The target is a plasmid stabilization system protein from Enterobacterales.

Target sequence: MTATVRWERQAIADREDIYRYLYLNAGLEVANATDDKFAAAVALLETTPEAGVSIGKSGERRKLVLARLPFILVYALKRHSGDVHILRLLHTARDVSARYRSR

Starting nanobody, numbered sequentially along the chain: EVQLQASGGGLVQPGGSLRLSCAASGITLSNKRTSWYRQAPGKQREVVATIFLSRFKTYQDSVEGRFTISRDMAKNTVYLQMNSLKPEDTAVYFCNARDVGPGGPSYWGQGTQVTVSS

The predicted pose of the binder on its target:
Amino acid sequence: MTATVRWERQAIADREDIYRYLYLNAGLEVANATDDKFAAAVALLETTPEAGVSIGKSGERRKLVLARLPFILVYALKRHSGDVHILRLLHTARDVSARYRSR
Amino acid sequence: EVQLQASGGGLVQPGGSLRLSCAASGITLSNKRTSWYRQAPGKQREVVATIFLSRFKTYQDSVEGRFTISRDMAKNTVYLQMNSLKPEDTAVYFCNARDVGPGGPSYWGQGTQVTVSS
């Protein structure tokens, strides 16, 4: 049983920003390899949509800390449809600027 | 059915140029991360150039300034213009497309051989 996972527009922008940052600071191999790991995280959520930790009382919003990467996926699990909507892709708290990046 | 068809490889002298093409059918490249990879005998496949979605272009250090990745959306085709070719560029070249939206599969083209020798 798999869930449909979609990236919302802001999450796509987050992903592009991370890709650009990694390319400029660590090179193409690292940027592509890291972006592949974001795709792997989506595959996890397709099979295990409740893998992230619930944030809030409704149980609808969740965060998933990506193993061995300094990134968090923030997503909504739509109870009625079972769909997953990726809302943000954020650097961990260790990157202070990422906590306050964009609106 | 999704197909990526890579072409344009061949034998060329050092300092020469080749243009690789990868025509896509069954998918639209505008919403994809599209990359060229290469694999020399006995080595691991490595990424050479990428267009992230429609506009951000990236290159491996060893090819920057010599190779240019581009896309023609009317033809749904990605290109790799390779100039100032060196023997170390000898490899099988592959195109790859990956969705940036849903976590769907990546798509690979069949490889095209590039040989740079005197």

All structures and binding outcomes here were computed by a structure prediction model; none was measured experimentally.

## Trial 1: Positions 58 and 59

T58A/Y59L, in CDR2, scored far above the starting design and replaced it as the reference, the best design so far. A58 gave up threonine's hydrogen bond to target Y19 but still rested against target Y23, and L59 kept the backbone hydrogen bond to that same tyrosine. Binder R33, V47 and D99 gained contacts with target Y19, N32 and R15, respectively. Smaller side chains may have let the nanobody settle more closely, though neither edit was tested alone.

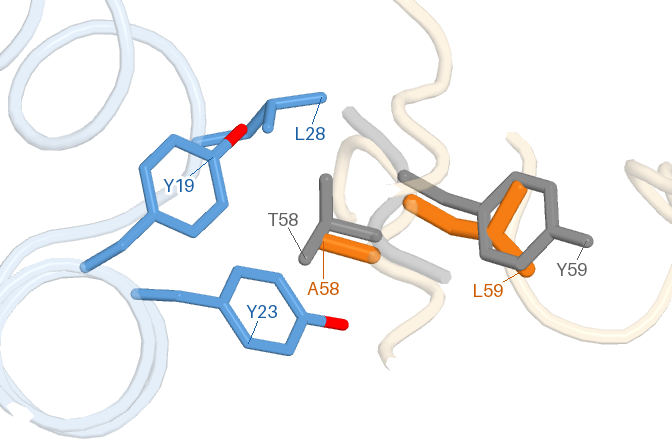
T58A/Y59L beside target Y19, Y23 and L28, with old side chains in gray, new ones in orange and target residues in blue. Dashes in these pictures mark polar contacts in a single prediction; the text counts only contacts that most of the models share.

## Trial 2: Positions 52 and 100

F52L/V100T left predicted binding about the same, and the reference stayed. L52 still lay against target E16 and Y19 but no longer reached R15, while T100 in CDR3 only grazed the target. Binder L53 and S54 gained hydrogen bonds to target E16 as binder R55 lost its salt bridge there, so gains and losses may have cancelled.

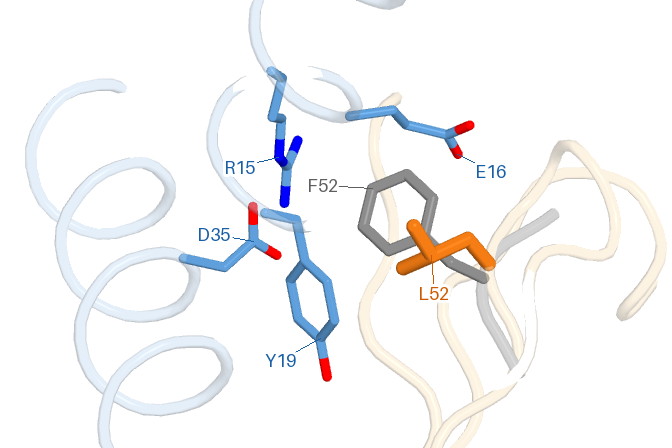
F52L with target R15, E16, Y19 and D35.

## Trial 3: Positions 99 and 100

D99E/V100F underperformed the reference in silico and was dropped. E99 lost the backbone hydrogen bond to target R15. F100 still leaned on that arginine, but its backbone now bonded to target W7 instead, and binder G101 lost its own bond to W7. The larger side chains probably shifted CDR3 into a poorer fit.

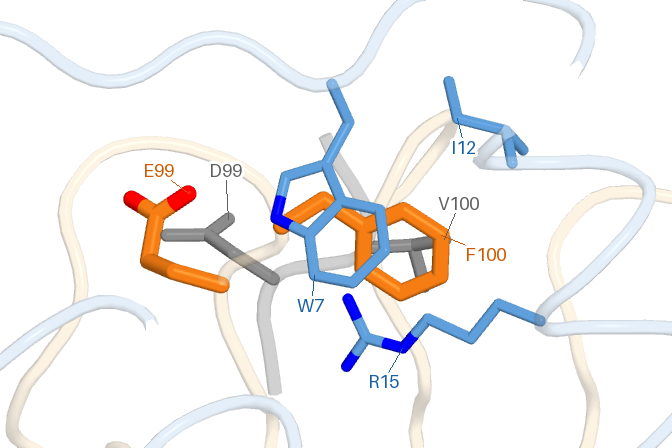
D99E/V100F with target W7, I12 and R15.

## Trial 4: Positions 59 and 102

With L59R/P102S, the design scored level with the reference, which was retained. R59 made the same backbone hydrogen bond to target Y23 as leucine, a contact that needs no particular side chain. P102 had only brushed target V5, and S102 was similarly loose near target A39, V42 and E46.

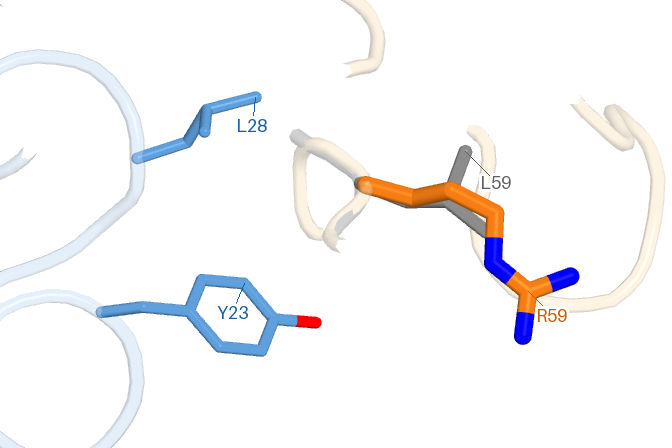
L59R with target Y23 and L28.

## Trial 5: Positions 101 and 102

G101V/P102V was predicted to boost binding and became the reference. V101 paired backbone to backbone with target W7 and touched I12, V102 lay against target R6, and binder G103 gained a backbone pairing with target V5. Binder D99 and V100 lost their bonds to target R15. Valine favors an extended chain, which plausibly helped CDR3 align with the target strand at V5 to W7.

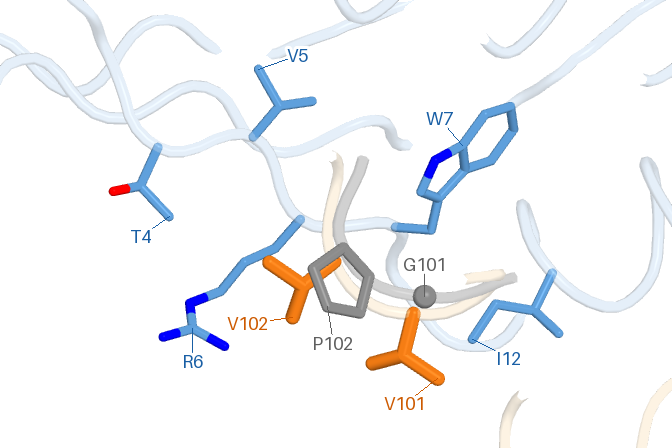
G101V/P102V along target T4, V5, R6, W7 and I12.

## Trial 6: Positions 52 and 57

F52L/K57T made no clear difference to predicted binding and was not kept. Leucine again lost contact with target R15, and binder L53 and S54 again replaced R55 as the partners of target E16. Binder position 57 scarcely reached target Y23 as either lysine or threonine, so it seemed to contribute little directly.

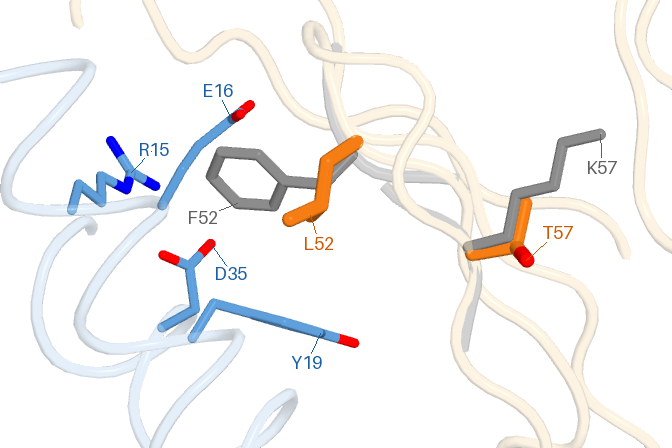
F52L/K57T with target R15, E16, Y19 and D35.

## Trial 7: Positions 33 and 50

R33I/T50S scored below the reference and was discarded. In CDR1, R33 had formed salt bridges with target D35 and D36 and a hydrogen bond to the target N32 backbone, none of which isoleucine could supply. In CDR2, S50 kept the hydrogen bond to target Y19 but lost threonine's packing there and its bond to N32. Either edit could have caused the decline, as both thinned the polar network on this helix.

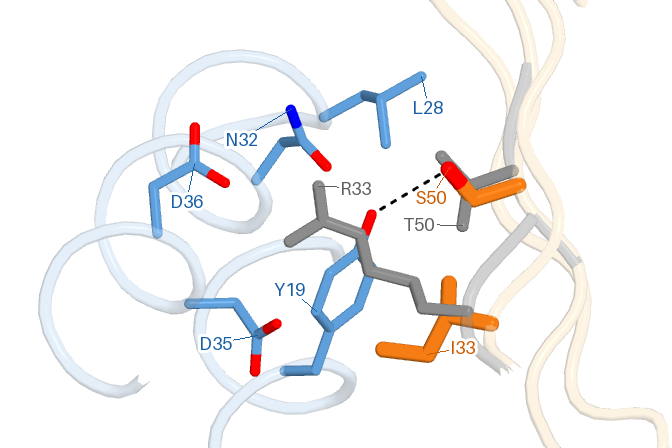
R33I/T50S with target Y19, L28, N32, D35 and D36.

## Trial 8: Positions 52, 105 and 106

F52L/P105R/S106D outperformed the reference in silico and was carried forward. L52 brought its familiar rearrangement, with binder L53 and S54 hydrogen bonding to target E16. Binder positions 105 and 106 made no lasting contact with the target before or after. Since F52L had appeared in two neutral trials, the CDR3 edits may have helped through loop shape, but the contacts did not explain the gain.

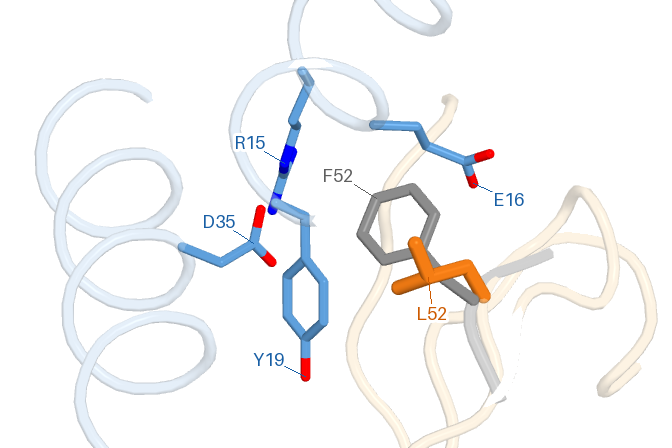
F52L near target R15, E16, Y19 and D35.

## Trial 9: Positions 54, 98 and 101

S54I/R98H/V101I was predicted to impair binding severely, so the reference stood. I54 touched target E16 without serine's hydrogen bonds. H98 bonded to target R15 but lost arginine's salt bridge to target D36 and its contact with A39. I101 preserved the pairing with target W7 and reached I12, which left the lost partners of the two acidic residues as the likelier cause.

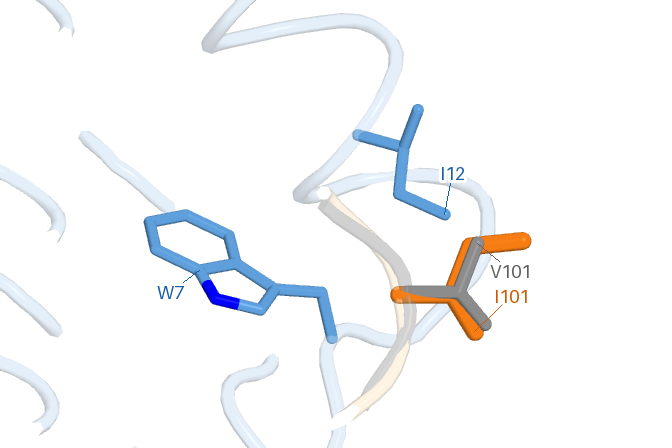
V101I with target W7 and I12.

## Trial 10: Positions 53 and 56

Predicted binding held steady with L53I/F56L, and the edits were not adopted. I53 kept the backbone bond to target E16 and added contact with I12. F56 had rested on target R20 and Y23, whereas L56 rested on Y19 and R20. A nonpolar side chain without a ring appeared adequate here.

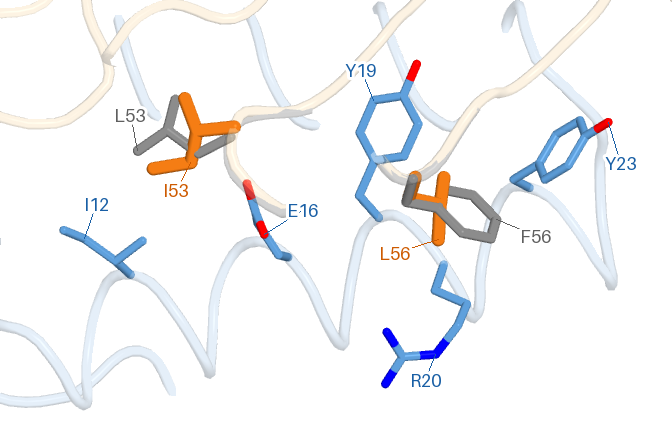
L53I/F56L with target I12, E16, Y19, R20 and Y23.

## Trial 11: Positions 50 and 103

T50I/G103Q was predicted to diminish binding and was set aside. I50 still touched target Y19 but had no hydroxyl to bond with it or with N32. Binder R33 left target D36 for E16, coming close to the like charge of target R15. Q103 kept the pairing with target V5 and added contacts at A39 and V42, so the disturbed network around binder position 50 was the more likely cost.

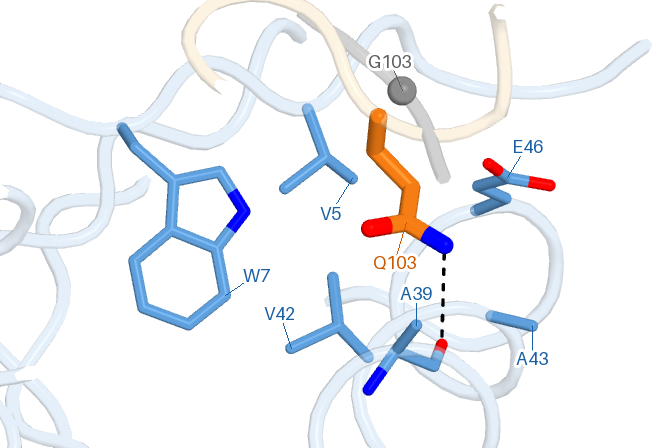
G103Q with target V5, W7, A39, V42, A43 and E46.

## Trial 12: Positions 50, 52 and 102

The T50L/L52F/V102L design scored far below the reference and was dropped. L50 traded the hydrogen bonds to target Y19 and N32 for nonpolar contact with Y19 and L28, and binder framework residues Y37 and V47 also lost N32. F52 regained target R15, while L102 slipped off target R6. Phenylalanine had served in earlier references, so suspicion fell mainly on the other two edits.

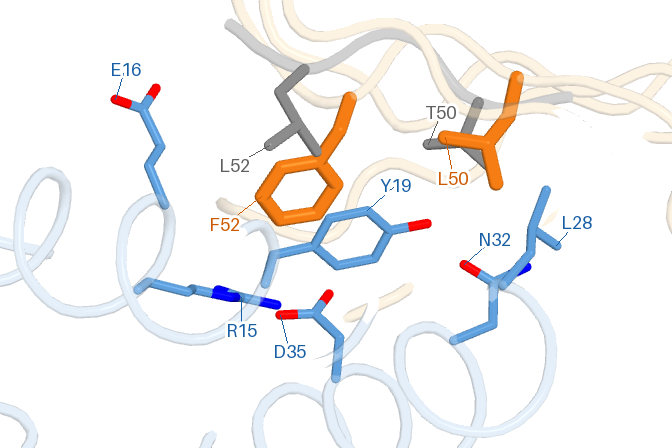
T50L/L52F with target R15, E16, Y19, L28, N32 and D35.

## Trial 13: Positions 52 and 59

L52G/L59T underperformed in silico, leaving the reference unchanged. T59 kept the backbone bond to target Y23, but G52 had no side chain to cover target E16 and Y19. Binder R33 again turned from target D36 toward E16 and R15, and binder T50 lost its bond to target N32. The gap at position 52 may have unsettled these neighbors.

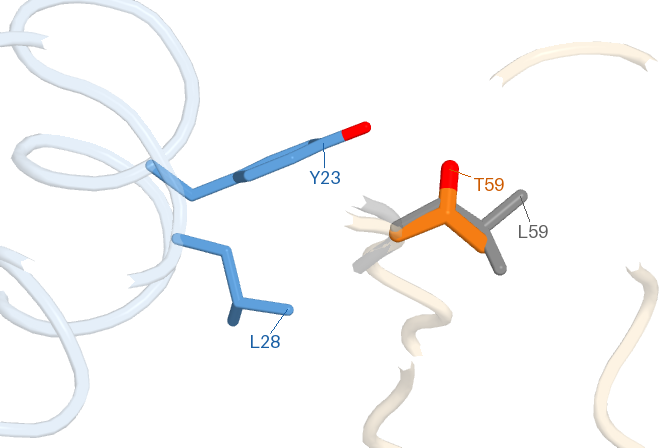
L59T with target Y23 and L28.

## Trial 14: Positions 52 and 53

A large drop in predicted binding followed L52P/L53I, which was not kept. P52 touched target Y19 but not E16, and I53 reached target I12 but lost the backbone bond to E16. Binder Y37, T50 and E64 lost hydrogen bonds to target N32, Y19 and Y23, respectively. I53 had kept its bond in trial 10, suggesting that proline distorted CDR2.

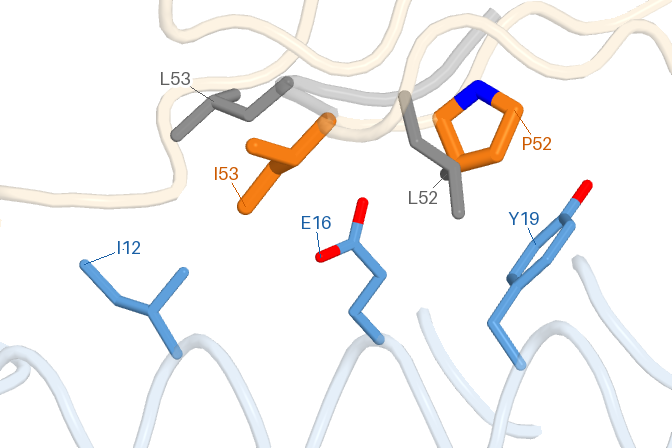
L52P/L53I with target I12, E16 and Y19.

## Trial 15: Positions 52 and 59

L52N/L59V scored below the reference and was discarded. N52 hydrogen bonded to target E16 and still touched Y19, and V59 kept the backbone bond to target Y23. However, the nanobody shifted on the target: binder Y37 and V47 lost target N32, and binder T50 lost its bond to Y19. A polar group at position 52 seemed a poor substitute for leucine's nonpolar bulk.

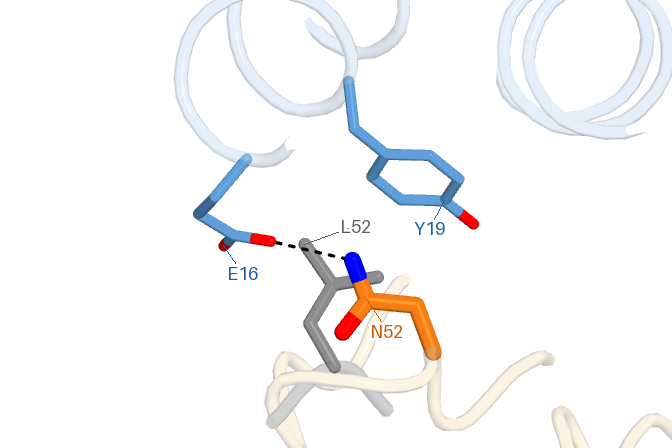
L52N with target E16 and Y19.

## Trial 16: Positions 59 and 101

L59Y/V101G, which restored two starting residues, performed on a par with the reference in silico and did not replace it. Both backbone contacts, to target Y23 and W7, survived, although binder E64 lost its bond to Y23. This hinted that T58A and P102V had mattered more in trials 1 and 5, without isolating either.

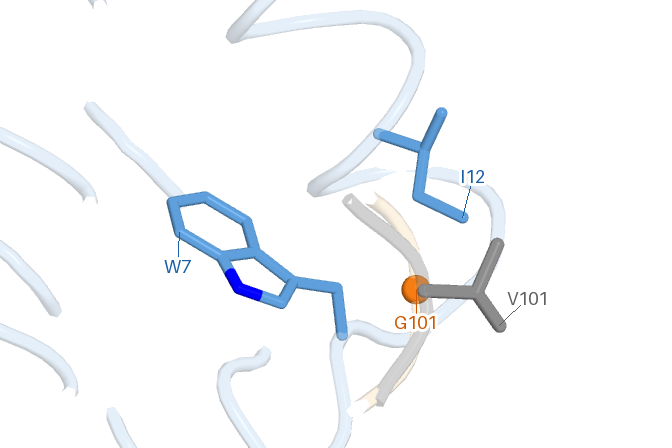
V101G with target W7 and I12.

## Trial 17: Positions 102 to 104

V102I/G103L/G104P was predicted to impair binding and was dropped. I102 only skimmed target V5 and R6, L103 exchanged the backbone pairing with target V5 for contact with V42, and P104 settled against target A43 and E46. The new packing on the helix apparently did not repay the weaker hold on the strand.

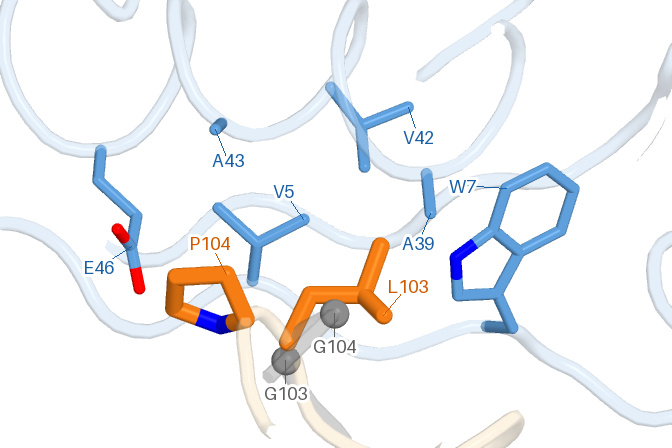
V102I/G103L/G104P, showing positions 103 and 104 with target V5, W7, A39, V42, A43 and E46.

## Trial 18: Positions 53 and 103

L53K/G103N neither raised nor lowered predicted binding appreciably, so the reference remained. K53 kept the backbone bond to target E16 without forming a salt bridge. N103 preserved the pairing with target V5 and added a hydrogen bond to its backbone and contact with target E46, perhaps offset by binder V102 leaving target R6.

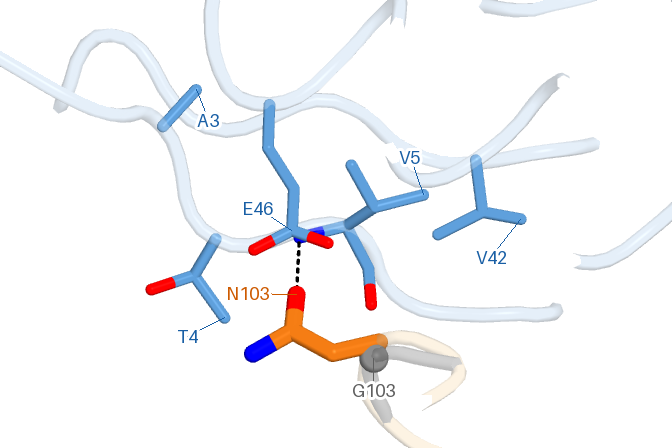
G103N with target A3, T4, V5, V42 and E46.

## Trial 19: Positions 52, 56 and 104

L52I/F56D/G104L underperformed the reference by a wide margin in silico and was not kept. I52 touched target Y19 but lost E16, and D56 replaced the ring's packing against target R20 and Y23 with a salt bridge to R20. L104, where glycine had made little contact, pressed against target R15, A39 and V42. Binder R33, T50 and S54 lost their polar links to target D36, N32 and E16, respectively. That disruption probably outweighed the additions, though no single edit could be blamed.

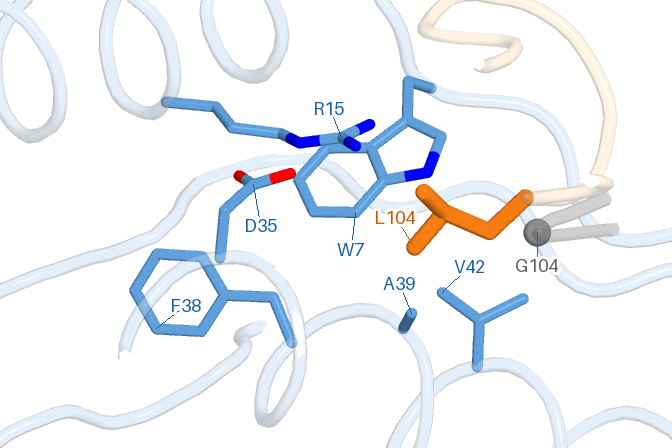
G104L with target W7, R15, D35, F38, A39 and V42.

## What the target wants

The best design came from trial 8. It carried F52L/T58A/Y59L/G101V/P102V/P105R/S106D and scored far above the start, with a confidently predicted interface.

Final sequence: EVQLQASGGGLVQPGGSLRLSCAASGITLSNKRTSWYRQAPGKQREVVATILLSRFKALQDSVEGRFTISRDMAKNTVYLQMNSLKPEDTAVYFCNARDVVVGGRDYWGQGTQVTVSS

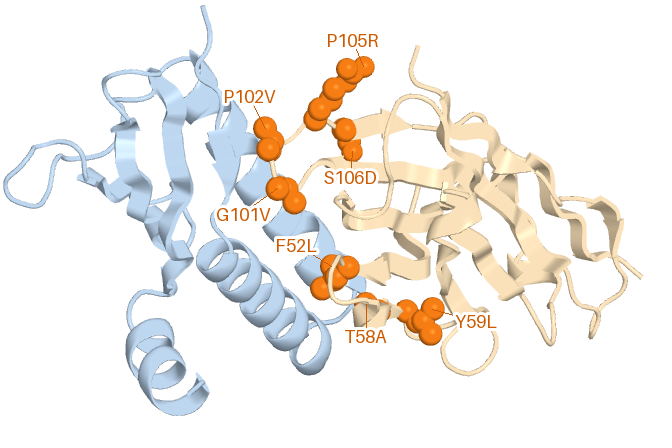
The final complex, with the target in pale blue, the binder in pale orange and side chains that differ from the start as orange spheres.

The predictions favored a polar core: arginines at binder 33 and 98 facing target D35 and D36, and threonine at binder 50 bonding to target Y19 and N32. Binder S35, Y37 and V47 also met N32, though they were never edited.

Around this core, they favored leucine or phenylalanine at binder 52 against target E16 and Y19, serine at 54 to bond with E16, a sizeable nonpolar side chain at 56, and probably alanine at 58 against target Y23. In CDR3, they favored backbone pairing from binder 101 and 103 to target W7 and V5, with valine at 102 against target R6. Binder 53, 59 and 101 acted mainly through their backbones and tolerated varied side chains. R105 and D106 accompanied a gain that remained unexplained.

The changes to avoid, each seen only alongside other edits, were removing either core arginine, replacing binder T50 or S54 with a nonpolar residue, placing glycine, proline, asparagine or isoleucine at 52, putting an acid at 56, and enlarging 104. Extra packing did not rescue predicted binding when the polar core or the strand pairing gave way.